Side-chain substitutions in a minibinder against a BON domain-containing protein

The target was a BON domain-containing protein from Micromonosporaceae.

Target sequence: MTHPWFFPHDLPPLFYAEPTSEDTRLACQLLASMQQDSRLRQERICIEVQNRVVVLDGTVSTAEMSAEAHALAWRTPGVHDVSNRLRHLGE

Starting minibinder sequence: SVIFSMNYPASQRRIIAALQAILPELLAGERKPRARREIAETQRMLGYAFVELERIEEAARRQ

The two are predicted to dock like this:
């Protein structure tokens, strides 16, 4: 059994920007959607959100997975733009 | 900016911490209808995030 726990953020203030609650919820909602997708949940996608702009980064297994992640990001409420930087192993 | 990586236990723990940090702010503004919806959604996401952490940790142990 795991319990949630909280650590203070240890990073120096100059090296991180405080995320907005809106960007955080957007990122968490997008992540949850990907984790509920039977194909995407197997991929190691990096999600960055700032000012409602989503950046997808990392390497996925196929071009189809990249396209699916891109489409899901655009369907996420509150998204203003999507930058798909995903690479894929297959053509 | 907000950065998360799928299927890493440390990143999933950061997702949980981020949701936990939002909840007190929303509760402070609870009287507004929009805030109540956001509270409910945040609580729902938090519950899912804990369940997902178990899956990710189990998968990491098998590797």

Every structure here came from a model, and every effect on binding was predicted from those structures rather than measured.

The first round changed the binder by S1N/R55G, and the variant was predicted to bind far more weakly. The binder's S1 had hydrogen-bonded to target E48 and rested against Q50, while R55, in its second helix, sat near the like-charged target R41. The variant could not be placed reliably on the target, so neither substitution could be singled out. The starting design remained the current lead.

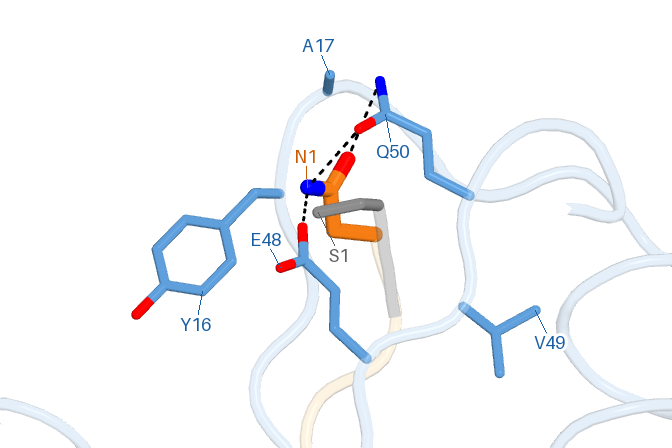
S1N, with the old side chain in gray, the new one in orange, and target residues including E48 and Q50 in blue. In every panel, a dashed line is a polar contact in that particular model; the discussion ignores those that don't recur across predictions.

Next came V2A/N7Q, which was predicted to destabilize the complex severely. V2, on the binder's strand, had nestled against target P19, D23, T24 and A27, and binder N7 had hydrogen-bonded to the target backbone at R41 and E43. No dependable pose emerged. Alanine may have underfilled the first site, or the longer glutamine may have overshot the second.

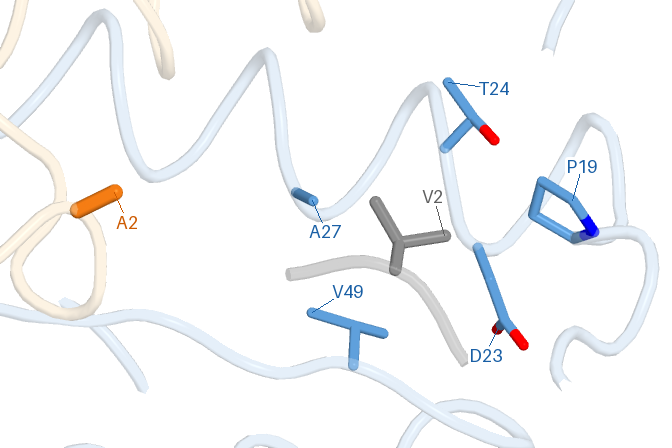
V2A, laid onto the earlier pose, beside target P19, D23, T24 and A27.

With F4G/E38D, predicted binding was much weaker. Glycine kept the backbone hydrogen bond to target I47 but gave up the ring that had covered target A27 and C28. Binder D38 retained the salt bridge to target R25, though it came near the negative target E22. Lost nonpolar packing was a plausible cause, with charge repulsion possibly adding to it.

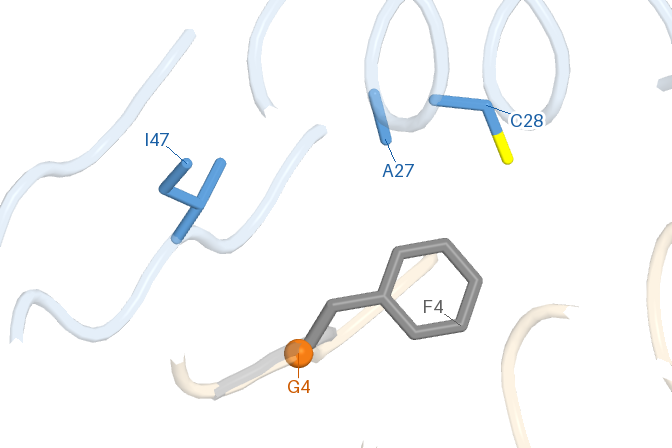
F4G with target A27, C28 and I47.

Round four, S1L/E54H, was predicted to destabilize the complex. Leucine still touched target Q50 but could not reproduce serine's hydrogen bond to target E48, and the bond from binder Y8 to target R44 also disappeared. Binder position 54 made no lasting contact in either form, which pointed tentatively to the loss of serine.

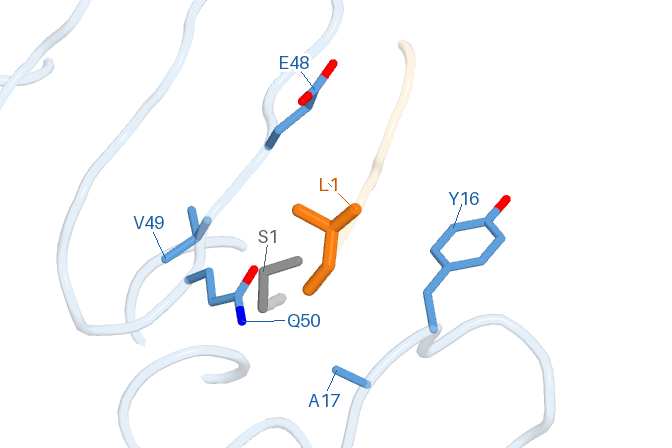
S1L near target E48, V49 and Q50.

Round five brought I3R/I22L, and this design was predicted to bind more tightly. Binder I3 had touched only target E48, whereas arginine also lay against target P13 and C46 and hydrogen-bonded to the backbone of L11. In the binder's first helix, L22 added target S21 and R25 to the existing contact with T24. A long, positive side chain seemed well suited beside the acidic E48, although the pair shared the credit. Both substitutions went into the current lead.

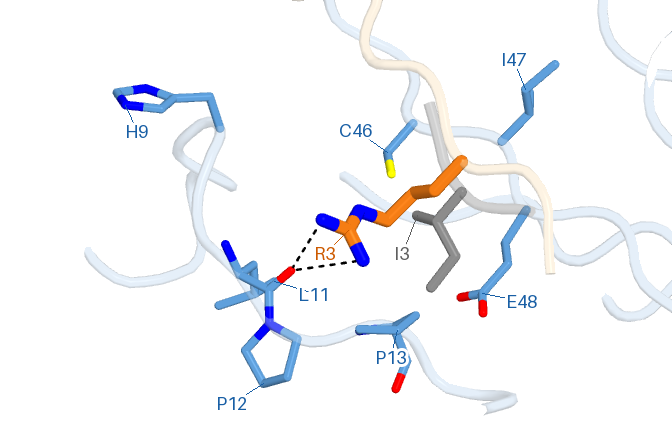
I3R among target L11, P13, C46 and E48.

On that background, R34S/E52N was predicted to weaken binding. In the current lead, binder E52 leaned on target Q35 and formed a salt bridge with target R41. Asparagine hydrogen-bonded to Q35 but lost the bridge, while binder position 34 had no persistent contact before or after. The missing charge pair may have mattered, even though binder R3 gained a salt bridge to target E48 and binder R55 no longer crowded R41.

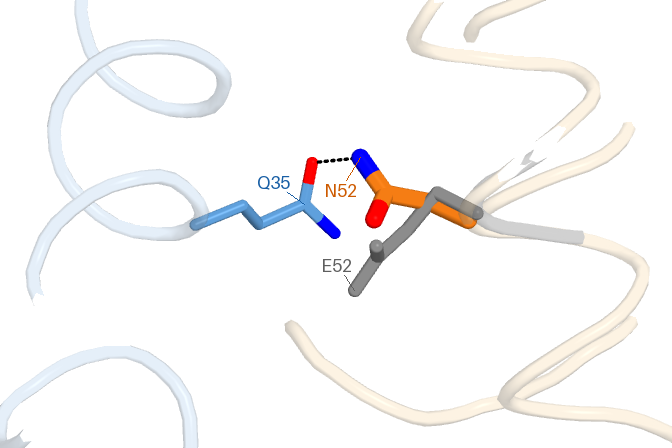
E52N beside target Q35, with the old binder laid onto the new pose.

The pair R3D/R34Y was predicted to destabilize the complex greatly. Aspartate lost arginine's reach to target L11, P13 and C46, leaving only the contact with E48, and the binder shifted on the target. Binder Y34 found no stable partner. The likelier cause was a short, negative side chain set against a target glutamate.

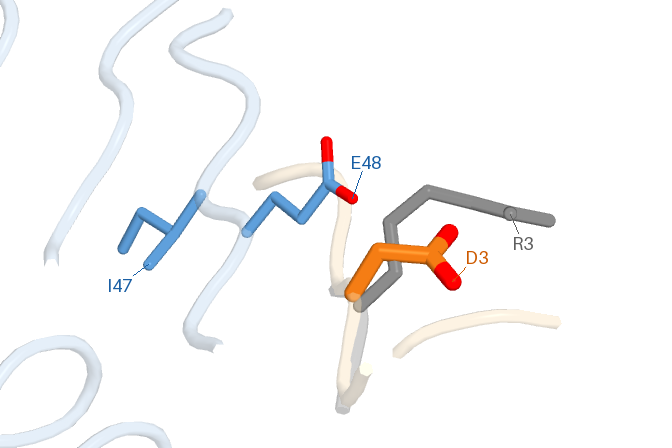
R3D near target I47 and E48, with the old binder laid onto the new pose.

Round eight made a single substitution, I15Y, which was predicted to stabilize the complex. From the binder's first helix, isoleucine had reached target L31, and tyrosine spanned both C28 and L31. The broader ring presumably covered this nonpolar face of the target helix better, outweighing a lost contact between binder M45 and target Q29. Y15 joined R3 and L22 in the current lead.

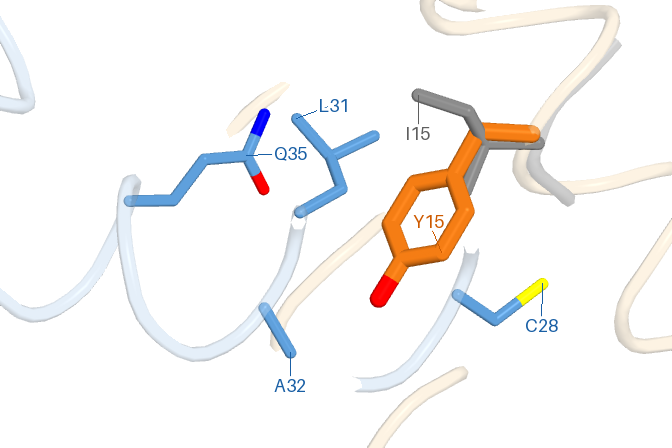
I15Y with target C28, L31, A32 and Q35.

F4D followed and was predicted to bind far more weakly. Binder F4 had been lying across target A27, C28 and L31, with its backbone bonded to target I47. The aspartate variant gave no trustworthy arrangement, probably because a charged group was a poor replacement for a large ring on a nonpolar patch.

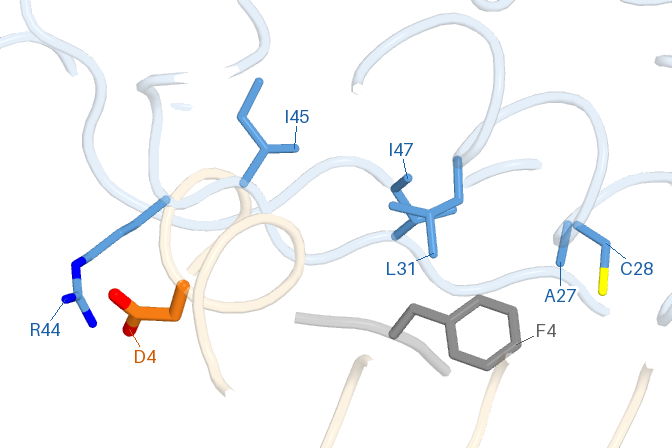
F4D, laid onto the earlier pose, with target A27, C28, L31 and I47.

In round ten, M6Q left predicted binding about the same. Methionine, in the loop after the binder's strand, had contacted target L31, M34, R41 and I45. Glutamine kept M34 and I45, including the backbone bond to I45, touched target R44, and hydrogen-bonded to the target backbone at L40 and E43. Polar bonds apparently made up for lost packing, and the current lead kept M6.

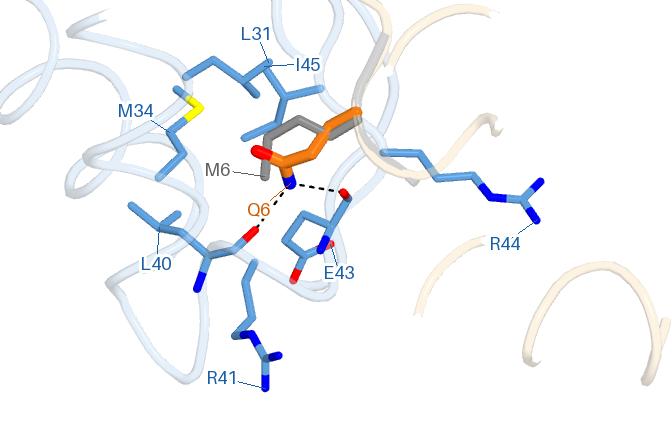
M6Q among target L31, M34, L40, E43 and I45.

Then came Q12I, predicted to destabilize the complex sharply. Q12, in the binder's first helix, had hydrogen-bonded to target Q35, and the variant had no reliable pose. Isoleucine's branched hydrocarbon could not supply that bond, which suggested that the site needed a polar partner with glutamine's reach.

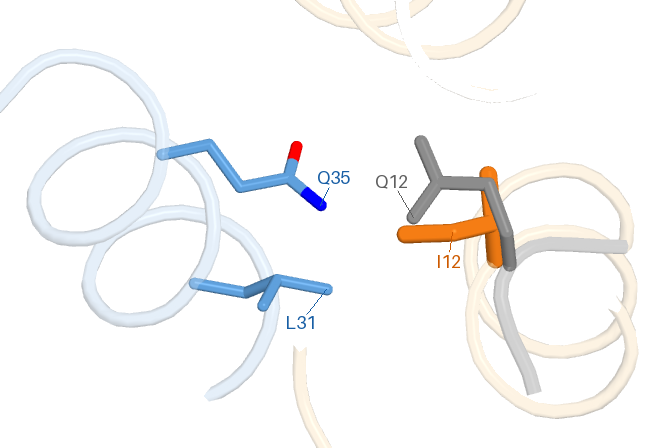
Q12I, laid onto the earlier pose, beside target L31 and Q35.

S5N/Y8D was predicted to leave the stability of the complex essentially unchanged. Binder position 5 only grazed target I45 and C46 with either side chain. Binder D8 gave up tyrosine's packing and hydrogen bond with target R44, but binder N7 picked up a backbone hydrogen bond to that arginine, perhaps in compensation. Neither substitution was retained.

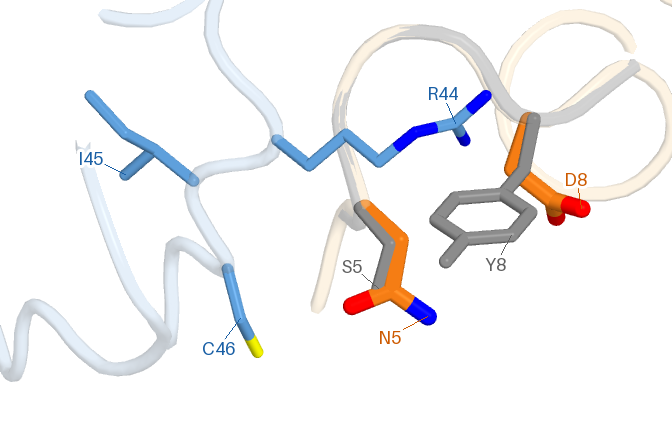
S5N/Y8D with target R44, I45 and C46.

Round thirteen combined M6F/E25K, and the variant was predicted to bind more weakly. Phenylalanine held on to target L31, M34 and I45 but lost R41, while binder F4 gained packing against target I47. Binder K25 merely brushed target S21, where glutamate had made a hydrogen bond. A rigid ring may have suited position 6 less than flexible methionine or glutamine, but the charge reversal could also have been responsible.

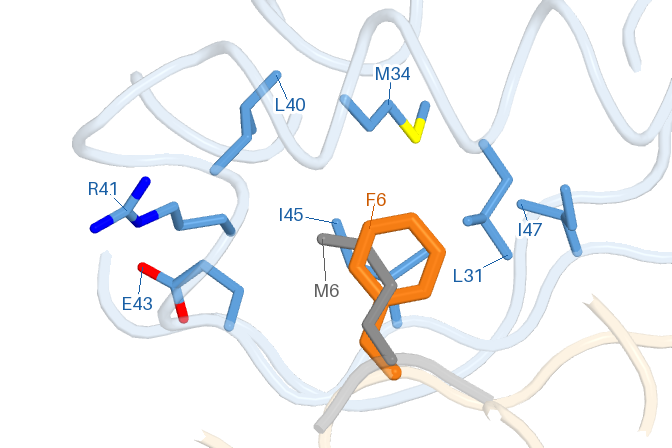
M6F among target L31, M34, R41 and I45.

For F4I, the prediction was a much less stable complex. Isoleucine preserved the contacts with target A27 and L31 and the backbone bond to I47, but no longer reached C28. Together with the glycine and aspartate variants, this implied that binder position 4 needed the size and flat shape of the ring as well as its nonpolar character.

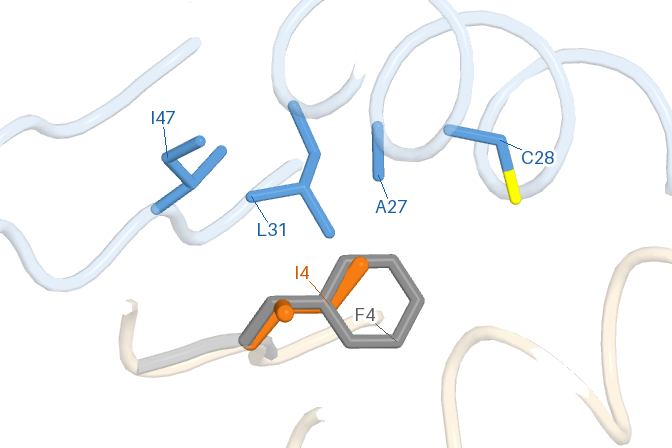
F4I with target A27, C28, L31 and I47.

E25F made no appreciable difference to predicted binding. The binder's hydrogen bond to target S21 vanished, and phenylalanine found no regular contact in its place. That bond therefore seemed to contribute little, and the current lead stayed as it was.

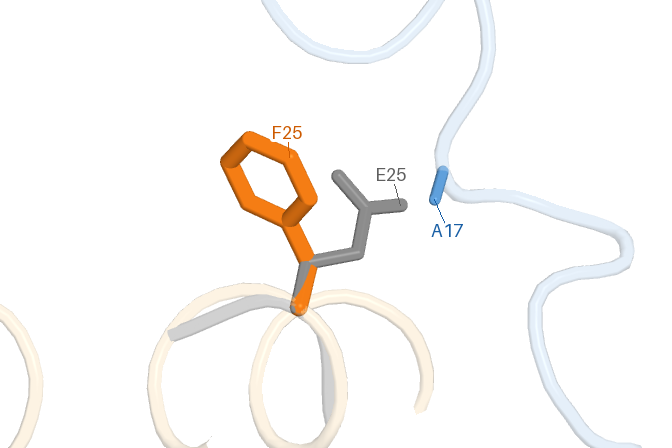
E25F and target A17, with the old binder laid onto the new pose.

Round sixteen, S1D, was predicted to bind far more weakly. Binder S1 had hydrogen-bonded to target E48, and with aspartate the model settled on no convincing pose. Repulsion from E48 was a reasonable inference here, although the neutral asparagine and leucine variants had also fared poorly, hinting at a preference for the small hydroxyl itself.

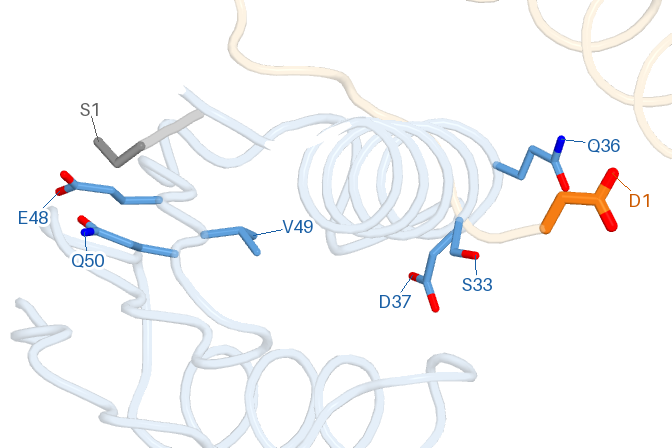
S1D, laid onto the earlier pose, with target residues including E48 and Q50.

The next round, L22I/E30P, was predicted to stabilize the complex. Binder L22 by then touched only target T24, and the restored isoleucine met target T20 and R25. P30, in the loop between the binder's helices, had no sustained target contact, but binder E25 now lay against target P19 and hydrogen-bonded to the side chain and backbone of T20. Proline may have stiffened the loop and repositioned its neighbors, though neither substitution was tested alone. Both entered the current lead.

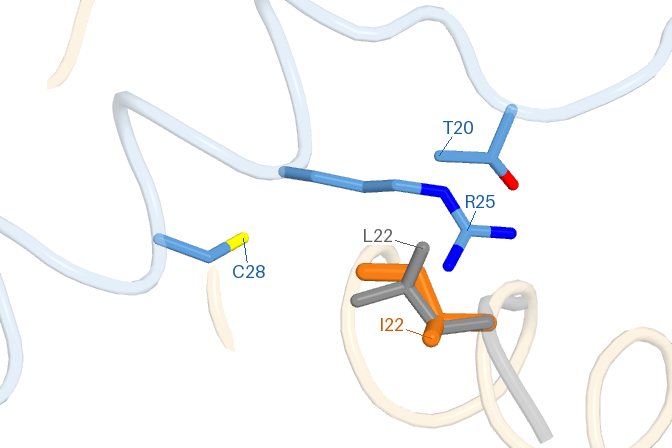
L22I with target T20, R25 and C28, the old binder laid onto the new pose.

With Y48R, the design was predicted to bind about as tightly as before. Both side chains, projecting from the binder's second helix, only skimmed target Q36, so there was apparently little to gain or lose. Y48 stayed.

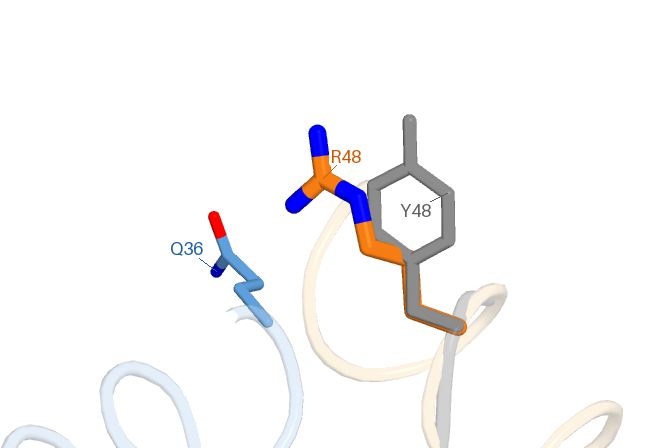
Y48R beside target Q36.

The best design overall was thus the one from round seventeen. It differed from the start by I3R/I15Y/E30P, had a confidently modelled interface, and was predicted to bind far more tightly.

Final sequence: SVRFSMNYPASQRRYIAALQAILPELLAGPRKPRARREIAETQRMLGYAFVELERIEEAARRQ

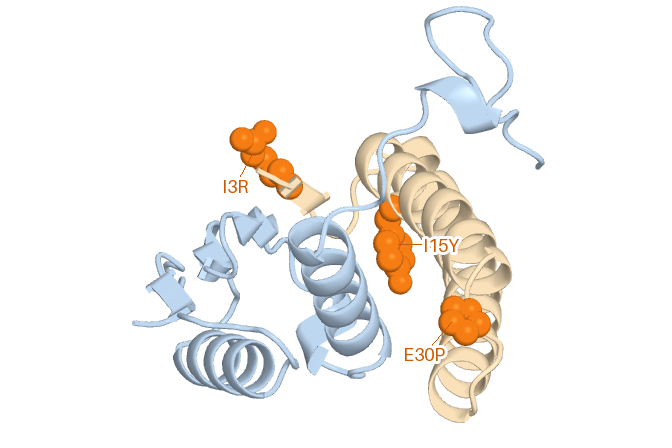
The whole final complex, with the target in pale blue, the binder in pale orange, and side chains that differ from the start as orange spheres.

So what did this target want from a binder? The predictions favored a short strand bonded to the target backbone at I47 and V49. Along that stretch they favored a small hydroxyl at binder position 1 and a long, positive side chain at 3, both facing target E48, with valine at 2. They also favored aromatic rings at binder positions 4 and 15 over target C28 and L31, a flexible side chain at 6, and glutamine at 12 to bond with target Q35. Glutamate at binder position 52, opposite target R41, and isoleucine at 22 with proline at 30 had support only from paired substitutions.

Binder positions 5, 8 and 48 tolerated the changes tried, and position 25 accepted phenylalanine before it gained its later contacts. The predictions argued against acidic side chains at binder positions 1, 3 and 4, against shrinking the ring at 4, and against trading the hydrogen bond at 12 for a nonpolar side chain.